The target was a STAS domain-containing protein from Rhodospirillales: MQAAERTYPVDVPGVGHFVFRKRLIRDQIRIQAEAVRITGGPTDDPDLKDISLAMATLIVLIKEAPAGWNVEYLDPLDRDVSAELWKVFGALRVAEDRFRGGA

The starting binder was an antibody Fv: VH: QVQLVQSGAEVKKPGASVKVSCETSGYTFTDYLISWVRQAPGHGLEWMGWINPYSGNTNYAQKLQGRVTMTTDTSTSTAYMELRSLRSDDTAVYYCARDDITRFVLDYWGQGTLVTVSS VL: DIQMTQSPSSVSASVGDRVTITCRASQGIIFFLAWFQHKPGKAPKLLIYAADRLESGVPSRFSGSGSGTDFTLTISSLQPEDFATYYCQQVYGLTLTFGQGTRLEIK

Folding the sequences together gives this model.
């Protein structure tokens, strides 16, 4: 018996429609590796850690995004673009929380 | 077309339990969460918790943890909320509401169920 | 839990007035905020979701704005049917808390 893949479709205001895939343990490993790749190595900067983890999470878990949308082309120094990152990442987190529950 | 129809009003004594039902129609029951919300007379809306009918997972307001149980019956597309050890300040109108996780919103509501707890 | 504080607690206004109600979250909630209208004897009615998106069938005199911690519901030209209590609700956290409500009375 093979479990059906659960996906999380969400509408992110001002950005578009996304579909995220269910996070698996192997995805968590991939996310960690991707975050280190984004920073070019380990970093002690907590802001850079947060941004790189959010970007890495989206790179690994986005199944569908609006045409032309790519988290790797977002300029982290542009305040409006940074807000877009946190909107999309926030939507993923909220969808995951509701799927898993509070236990 | 989406409908949430709740069970009728109840009168209970302190210390008893109440179980309110919420029968849904017009949509795929397991695709949406059900939240329960109450309003005591003279007070605002209070979120009680939600249940995910797909997984059975729940999340309850801290104030109610240990006194509330939310369940579903997918064969009848019905959600239930049971509140135990009732007190007079549990007198309220209890609502069920559909939670659209794609839009992050409680979009359709039941008509409400008055539960009166009197000594 | 994320606490939601509404202001003012009540307001009296005349038909045609512009009314503004604010809601402040105890932590950042991005856009995860909804506004509801609640009249006695009826279920709450969704007005605004995702901070600034108007629900289908809601009059365009209602609008929402804000992000992060500070949010605003505006009624641009108050109508007699707008007499109600208004609630914000955050849907960002694990618990989905409401503000305490703002009672709008029409003079």
């Amino acid at each position: 018996m093979q479990a059906a893949e659960r996906t999380y479709p969400v509408d992110v205001p001002g950005v578009g429609h996304f579909v995220f895939r269910k996070r698996l343990i192997r995805d968590q490993i991939r996310i960690q590796a991707e975050a280190v790749r984004i920073t070019g190595g380990p970093t002690d900067d907590p802001d850079l850690k947060d941004i790189s983890l959010a970007m890495a999470t989206l790179i690994v878990l986005i199944k569908e995004a609006p045409a032309g949308w790519n988290v790797e082309y977002l300029d982290p120094l542009d305040r409006d673009v940074s807000a877009e990152l946190w909107k999309v990442f926030g939507a993923l987190r909220v969808a995951e929380d509701r799927f898993r529950g509070g236990a | 077309q989406v409908q949430l129809v709740q069970s009728g009003a109840e009168v209970k004594k302190p210390g008893a339990s109440v179980k309110v039902s919420c029968e849904t129609s017009g949509y795929t029951f397991t695709d949406y969460l059900i939240s329960w919300v109450r309003q005591a007379p003279g007070h605002g809306l209070e979120w009680m918790g939600w249940i995910n009918p797909y997984s059975g997972n729940t999340n309850y307001a801290q104030k109610l943890q240990g006194r509330v149980t939310m369940t579903t019956d997918t064969s009848t597309s019905t959600a239930y909320m049971e509140l135990r050890s009732l007190r007079s300040d549990d007198t309220a109108v209890y609502y069920c509401a559909r939670d659209d996780i794609t839009r992050f919103v409680l979009d359709y509501w039941g008509q409400g169920t008055l539960v009166t707890v009197s000594s | 839990d994320i606490q939601m504080t509404q202001s003012p607690s009540s307001v009296s206004a005349s038909v045609g007035d512009r009314v503004t109600i604010t809601c402040r979250a105890s932590q950042g909630i991005i856009f995860f905020l909804a506004w509801f209208q609640h009249k006695p004897g009826k279920a709450p009615k969704l007005l605004i979701y995702a901070a600034d998106r108007l629900e289908s069938g809601v009059p365009s005199r209602f609008s929402g704005s804000g992000s992060g911690t500070d949010f605003t519901l505006t009624i641009s030209s108050l109508q007699p049917e707008d007499f109600a209590t208004y609630y914000c609700q955050q849907v960002y956290g694990l618990t989905l808390t409401f503000g305490q409500g703002t009672r709008l009375e029409i003079k």

The site comprised a helical stretch of the target from Trp86 to Arg100, the following Gly101 and Gly102, and a strand from Pro9 to Val12 with the nearby loop residues Arg6 and Pro13. Heavy- and light-chain residues carry the prefixes H: and L:, target residues have none, and numbering is sequential along each chain. All structures and binding outcomes here were computed, and none came from an assay. Each step made one substitution in the running best, initially the starting design.

## Step 1: L:Phe32

Changing L:phenylalanine 32 to tyrosine gave a far poorer predicted binder. In CDR-L1, the phenylalanine had lain against Gly90, Ala91 and Val94 of the helix, whereas the variant could not be placed reliably on the target. This close, nonpolar patch probably offered neither room nor a hydrogen-bond partner for the added hydroxyl.

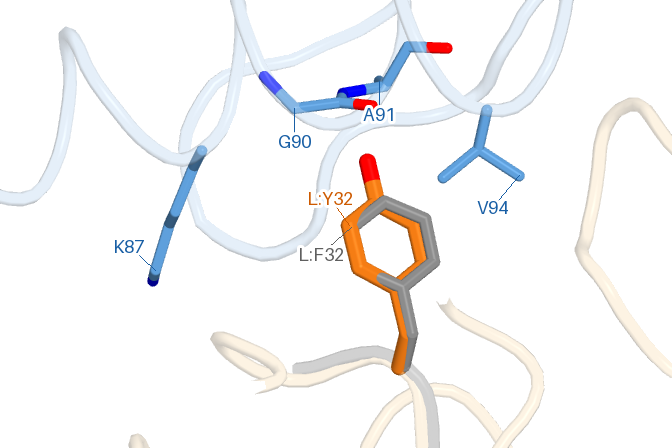
L:phenylalanine 32 to tyrosine, overlaid on the earlier pose, with the old side chain in gray, the new one in orange and target Lys87, Gly90, Ala91 and Val94 in blue. Each close-up shows one of several predicted models, with close polar atoms joined by dashes; a bond that most other predictions lack is treated as absent in the text.

## Step 2: L:Ile30

The substitution of L:isoleucine 30 to methionine was predicted to be neutral. This CDR-L1 residue kept its contact with Lys87 and, being longer, also reached Gly90. The extra contact may have been offset by the cost of ordering a flexible side chain, and isoleucine was retained.

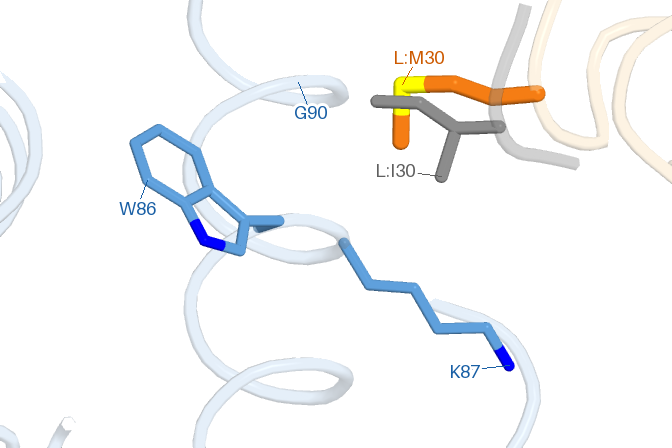
L:isoleucine 30 to methionine, with Trp86, Lys87 and Gly90.

## Step 3: L:Leu96

Computed binding went down sharply on changing L:leucine 96 to tryptophan. The leucine, in CDR-L3, had only grazed Arg98, and the variant had no dependable pose. Because this position usually lies where the two variable domains meet, the bulky indole may have disturbed the loops around Arg98.

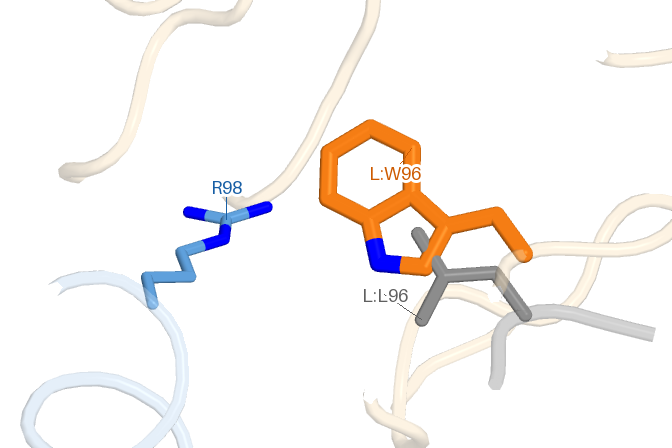
L:leucine 96 to tryptophan, with Arg98.

## Step 4: L:Arg53

The change of L:arginine 53 to serine ranked better and was carried into the running best. The CDR-L2 arginine had rested on Pro13, while serine made no persistent target contact. Elsewhere, H:Asn57 gained contacts with Gly101 and Gly102. Holding a long, charged side chain against proline may have cost more than it returned, although the contacts did not establish the cause.

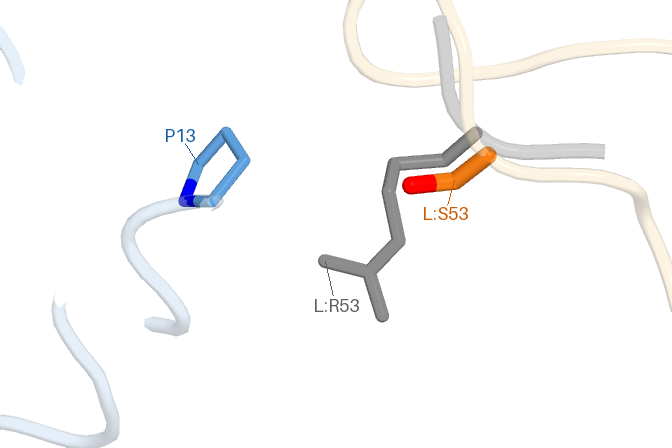
L:arginine 53 to serine, with Pro13.

## Step 5: H:Asp99

Changing H:aspartate 99 to glutamine was predicted to be strongly deleterious. This CDR-H3 aspartate had formed a salt bridge with Arg98 in the starting design, though it was only marginally in contact in the running best. With glutamine, no well-defined complex emerged, suggesting that a negative charge near Arg98 mattered even when the pairing was loose.

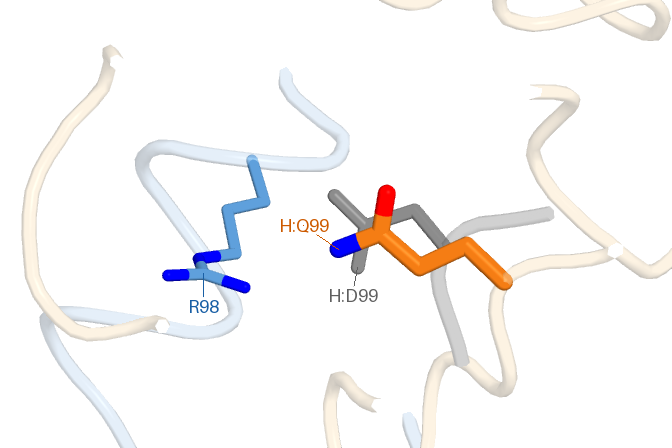
H:aspartate 99 to glutamine, with Arg98.

## Step 6: L:Tyr92

The substitution of L:tyrosine 92 to valine ranked far worse. Both residues contacted Val94 from CDR-L3, but the variant lost a hydrogen bond from H:Asn52 to the Arg98 backbone and the contact of H:Asn57 with Gly102. The smaller, branched side chain may have let the helix sit differently, with effects reaching the heavy chain.

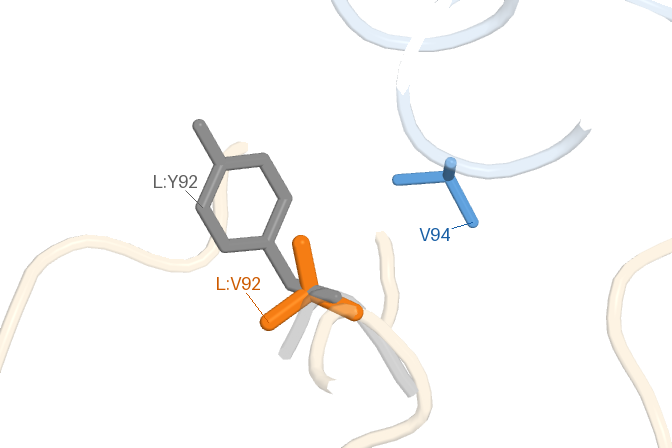
L:tyrosine 92 to valine, with Val94.

## Step 7: H:Tyr54

Computed binding was essentially unchanged by the substitution of H:tyrosine 54 to glutamate. In CDR-H2, packing against Arg6 gave way to a salt bridge with it. H:Asn57 shifted from Gly101 and Gly102 to Arg100, and H:Asn52 lost its hydrogen bond to the Arg98 backbone. Gains and losses plausibly cancelled, and tyrosine stayed.

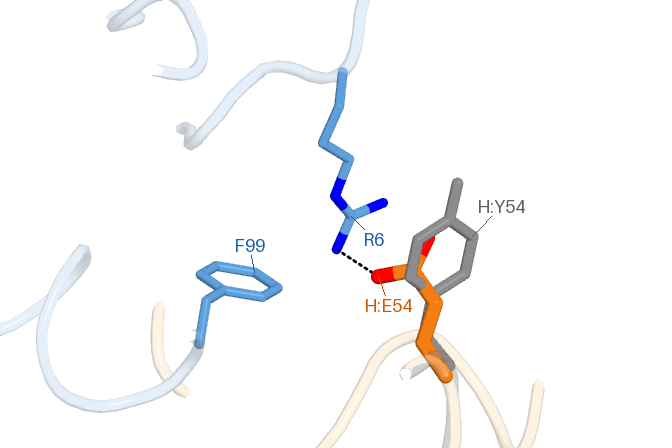
H:tyrosine 54 to glutamate, with Arg6 and Phe99.

## Step 8: L:Phe31

Changing L:phenylalanine 31 to arginine was computed to be highly unfavorable. The CDR-L1 ring had bridged Pro13 and Lys87, linking the two segments of the site, and the variant's placement was uncertain. Arginine probably sacrificed that nonpolar packing while bringing a positive charge close to Lys87.

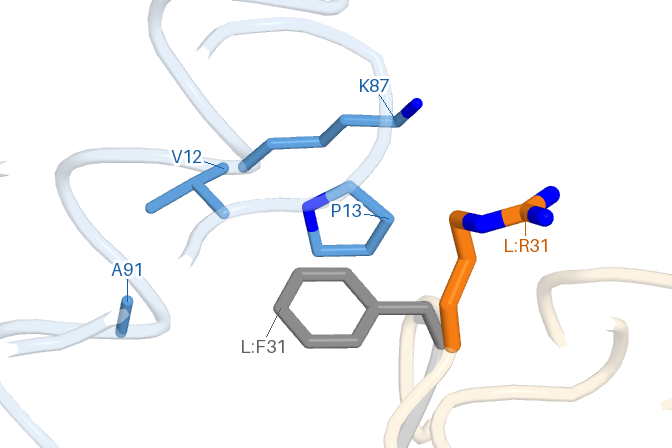
L:phenylalanine 31 to arginine, overlaid on the earlier pose, with Val12, Pro13, Lys87 and Ala91.

## Step 9: H:Tyr54

The change of H:tyrosine 54 to phenylalanine ranked about level with the running best and was not kept. Unlike tyrosine, which leaned on Arg6, phenylalanine had no lasting target contact. The H:Asn52 hydrogen bond to Arg98 and the H:Asn57 contact with Gly102 also disappeared. These same two losses had occurred in step 6, so they were unlikely to explain that large decline by themselves.

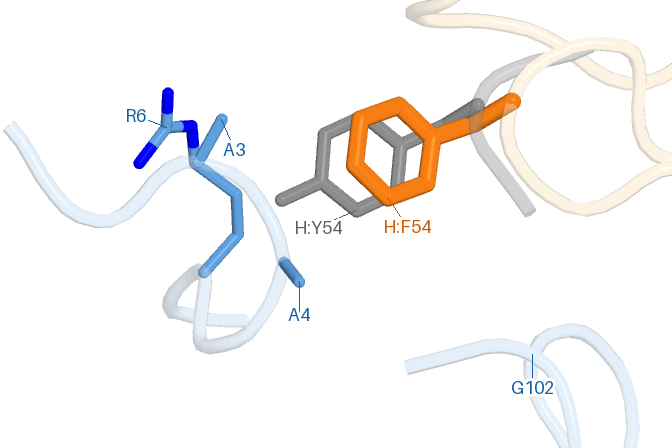
H:tyrosine 54 to phenylalanine, with Ala3, Ala4, Arg6 and Gly102.

## Step 10: L:Tyr92

A much poorer predicted binder resulted from changing L:tyrosine 92 to aspartate. Tyrosine had covered Val94, whereas the variant found no convincing pose. A carboxylate is costly to bury against a nonpolar residue, but since valine had also fared badly, the common cause was more likely the loss of the broad aromatic ring.

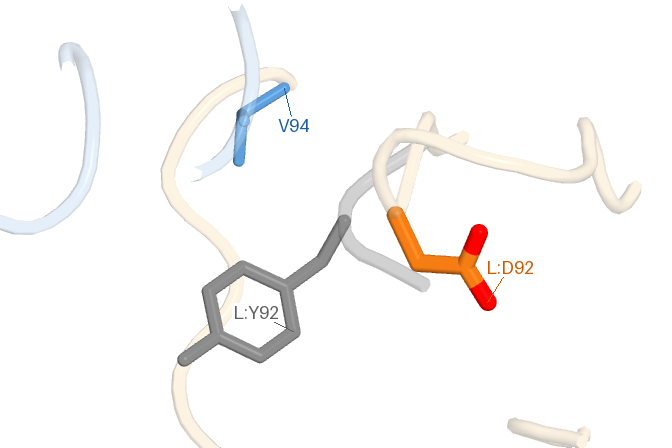
L:tyrosine 92 to aspartate, with Val94.

## Step 11: L:Ile30

Changing L:isoleucine 30 to leucine left computed binding about the same. Leucine gave up the packing against Lys87 and merely brushed Trp86 and Gly90, while H:Asn57 exchanged Gly101 and Gly102 for Arg100. Together with methionine, this suggested a position tolerant of different nonpolar shapes. The running best kept isoleucine.

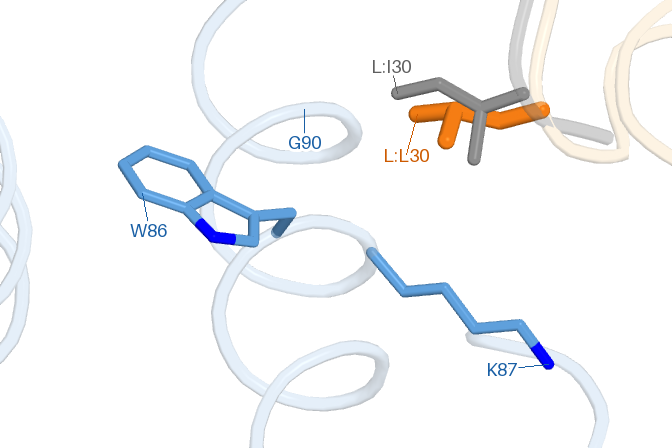
L:isoleucine 30 to leucine, with Trp86, Lys87 and Gly90.

## Step 12: H:Thr102

The substitution of H:threonine 102 to asparagine was predicted to be deleterious. From CDR-H3, threonine had hydrogen-bonded to the Pro9 backbone and fitted against Pro9 and Val10. Asparagine preserved the Pro9 packing and a main-chain hydrogen bond with Asp11, but lost the bond to Pro9 and the Val10 contact. Threonine's compact pairing of hydroxyl and methyl groups apparently suited the strand better.

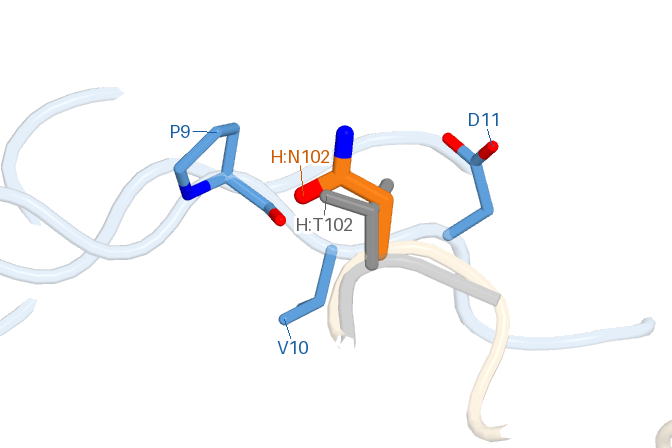
H:threonine 102 to asparagine, with Pro9, Val10 and Asp11.

## Step 13: H:Asp99

Changing H:aspartate 99 to glutamate gave a better predicted binder, which became the running best. Where aspartate had scarcely reached Arg98, glutamate lay against it and formed a salt bridge, although H:Asn57 lost its contacts with Gly101 and Gly102. The extra methylene probably brought the charge into range. Glutamine, of similar length, had ranked far worse, which argued that reach helped only together with charge.

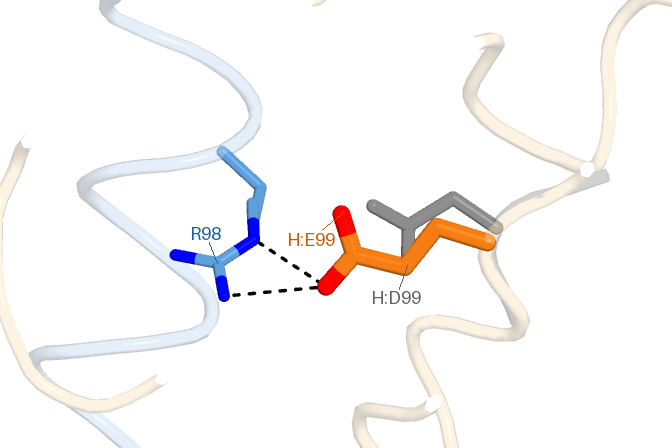
H:aspartate 99 to glutamate, with Arg98.

## Step 14: H:Asn52

Computed binding went down with the change of H:asparagine 52 to arginine. This CDR-H2 position still contacted the target's Phe99, but its hydrogen bond to the Arg98 backbone was gone and a positive charge now lay near Arg6. Loss of that bond had been tolerated in steps 7 and 9, making repulsion or added bulk the likelier cause.

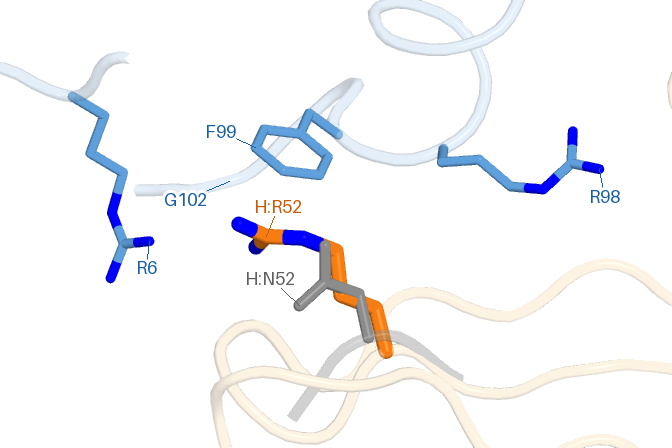
H:asparagine 52 to arginine, with Arg6, Arg98, Phe99 and Gly102.

## Step 15: H:Thr30

Changing H:threonine 30 to arginine was predicted to be neutral and was not carried forward. Neither side chain engaged the target consistently from this CDR-H1 position, which presumably lay too far away for size or charge to matter.

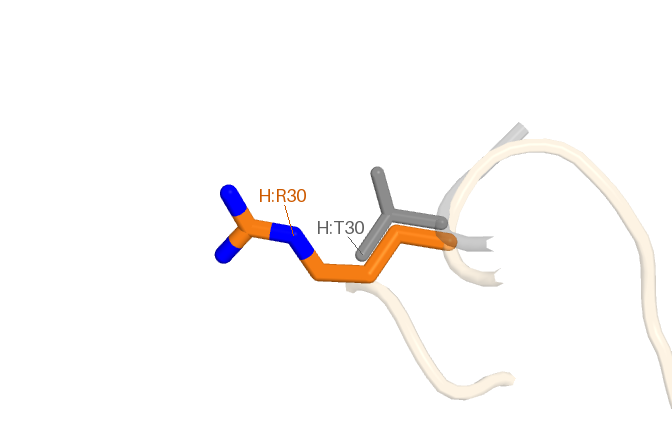
H:threonine 30 to arginine, with no target residue near enough to be drawn.

## Step 16: H:Ile101

The substitution of H:isoleucine 101 to histidine was computed to be unfavorable. The CDR-H3 isoleucine had nestled against Arg98 and Phe99, whereas histidine made only glancing contact with these and Pro9. The flat, more polar imidazole seemingly filled this space less well than a branched aliphatic group.

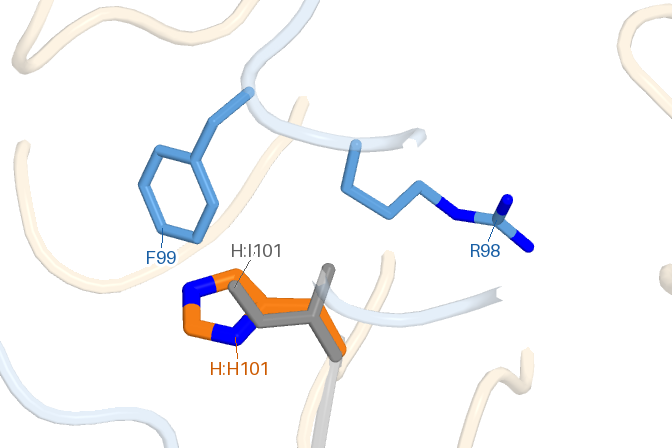
H:isoleucine 101 to histidine, with Arg98 and Phe99.

## Resulting design and target preferences

The best design overall combined L:arginine 53 to serine with H:aspartate 99 to glutamate. It ranked far better than the starting design, and its interface was predicted with confidence.

Its sequence was: VH: QVQLVQSGAEVKKPGASVKVSCETSGYTFTDYLISWVRQAPGHGLEWMGWINPYSGNTNYAQKLQGRVTMTTDTSTSTAYMELRSLRSDDTAVYYCAREDITRFVLDYWGQGTLVTVSS VL: DIQMTQSPSSVSASVGDRVTITCRASQGIIFFLAWFQHKPGKAPKLLIYAADSLESGVPSRFSGSGSGTDFTLTISSLQPEDFATYYCQQVYGLTLTFGQGTRLEIK

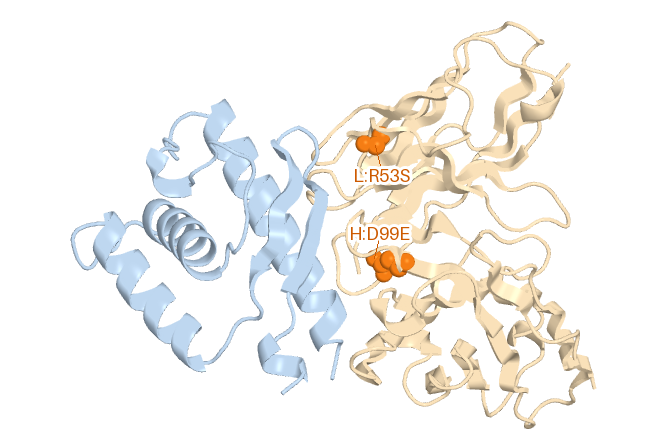
The whole final complex, with the target in pale blue, the binder in pale orange and the substituted side chains L:Ser53 and H:Glu99 as orange spheres.

The predictions favored a binder built around the target's Arg98. They called for an acidic residue at H:99, preferably glutamate, with H:Leu33, H:Trp50 and H:Ile101 packed around the arginine and the L:Val91 backbone hydrogen-bonded to it. Along the helix they favored aromatic side chains: L:Phe31 between Pro13 and Lys87, L:Phe32 over Gly90, Ala91 and Val94, and L:Tyr92 on Val94. H:Phe104 also spanned strand and helix, but was never varied. Small polar residues were preferred at H:102 (threonine) and H:52 (asparagine), which bonded to the target backbone, and at L:53 (serine), which needed no contact. L:30, H:30 and H:54 tolerated the substitutions tried without benefiting from them.

The predictions argued against neutralizing H:99, adding a hydroxyl to L:Phe32, removing the ring at L:92, crowding L:96 with tryptophan, or loosening the CDR-H3 fit with histidine at H:101 or asparagine at H:102. They also disfavored arginine at L:31 and H:52, where the binder faced the target's own positive charges on Lys87 and Arg6.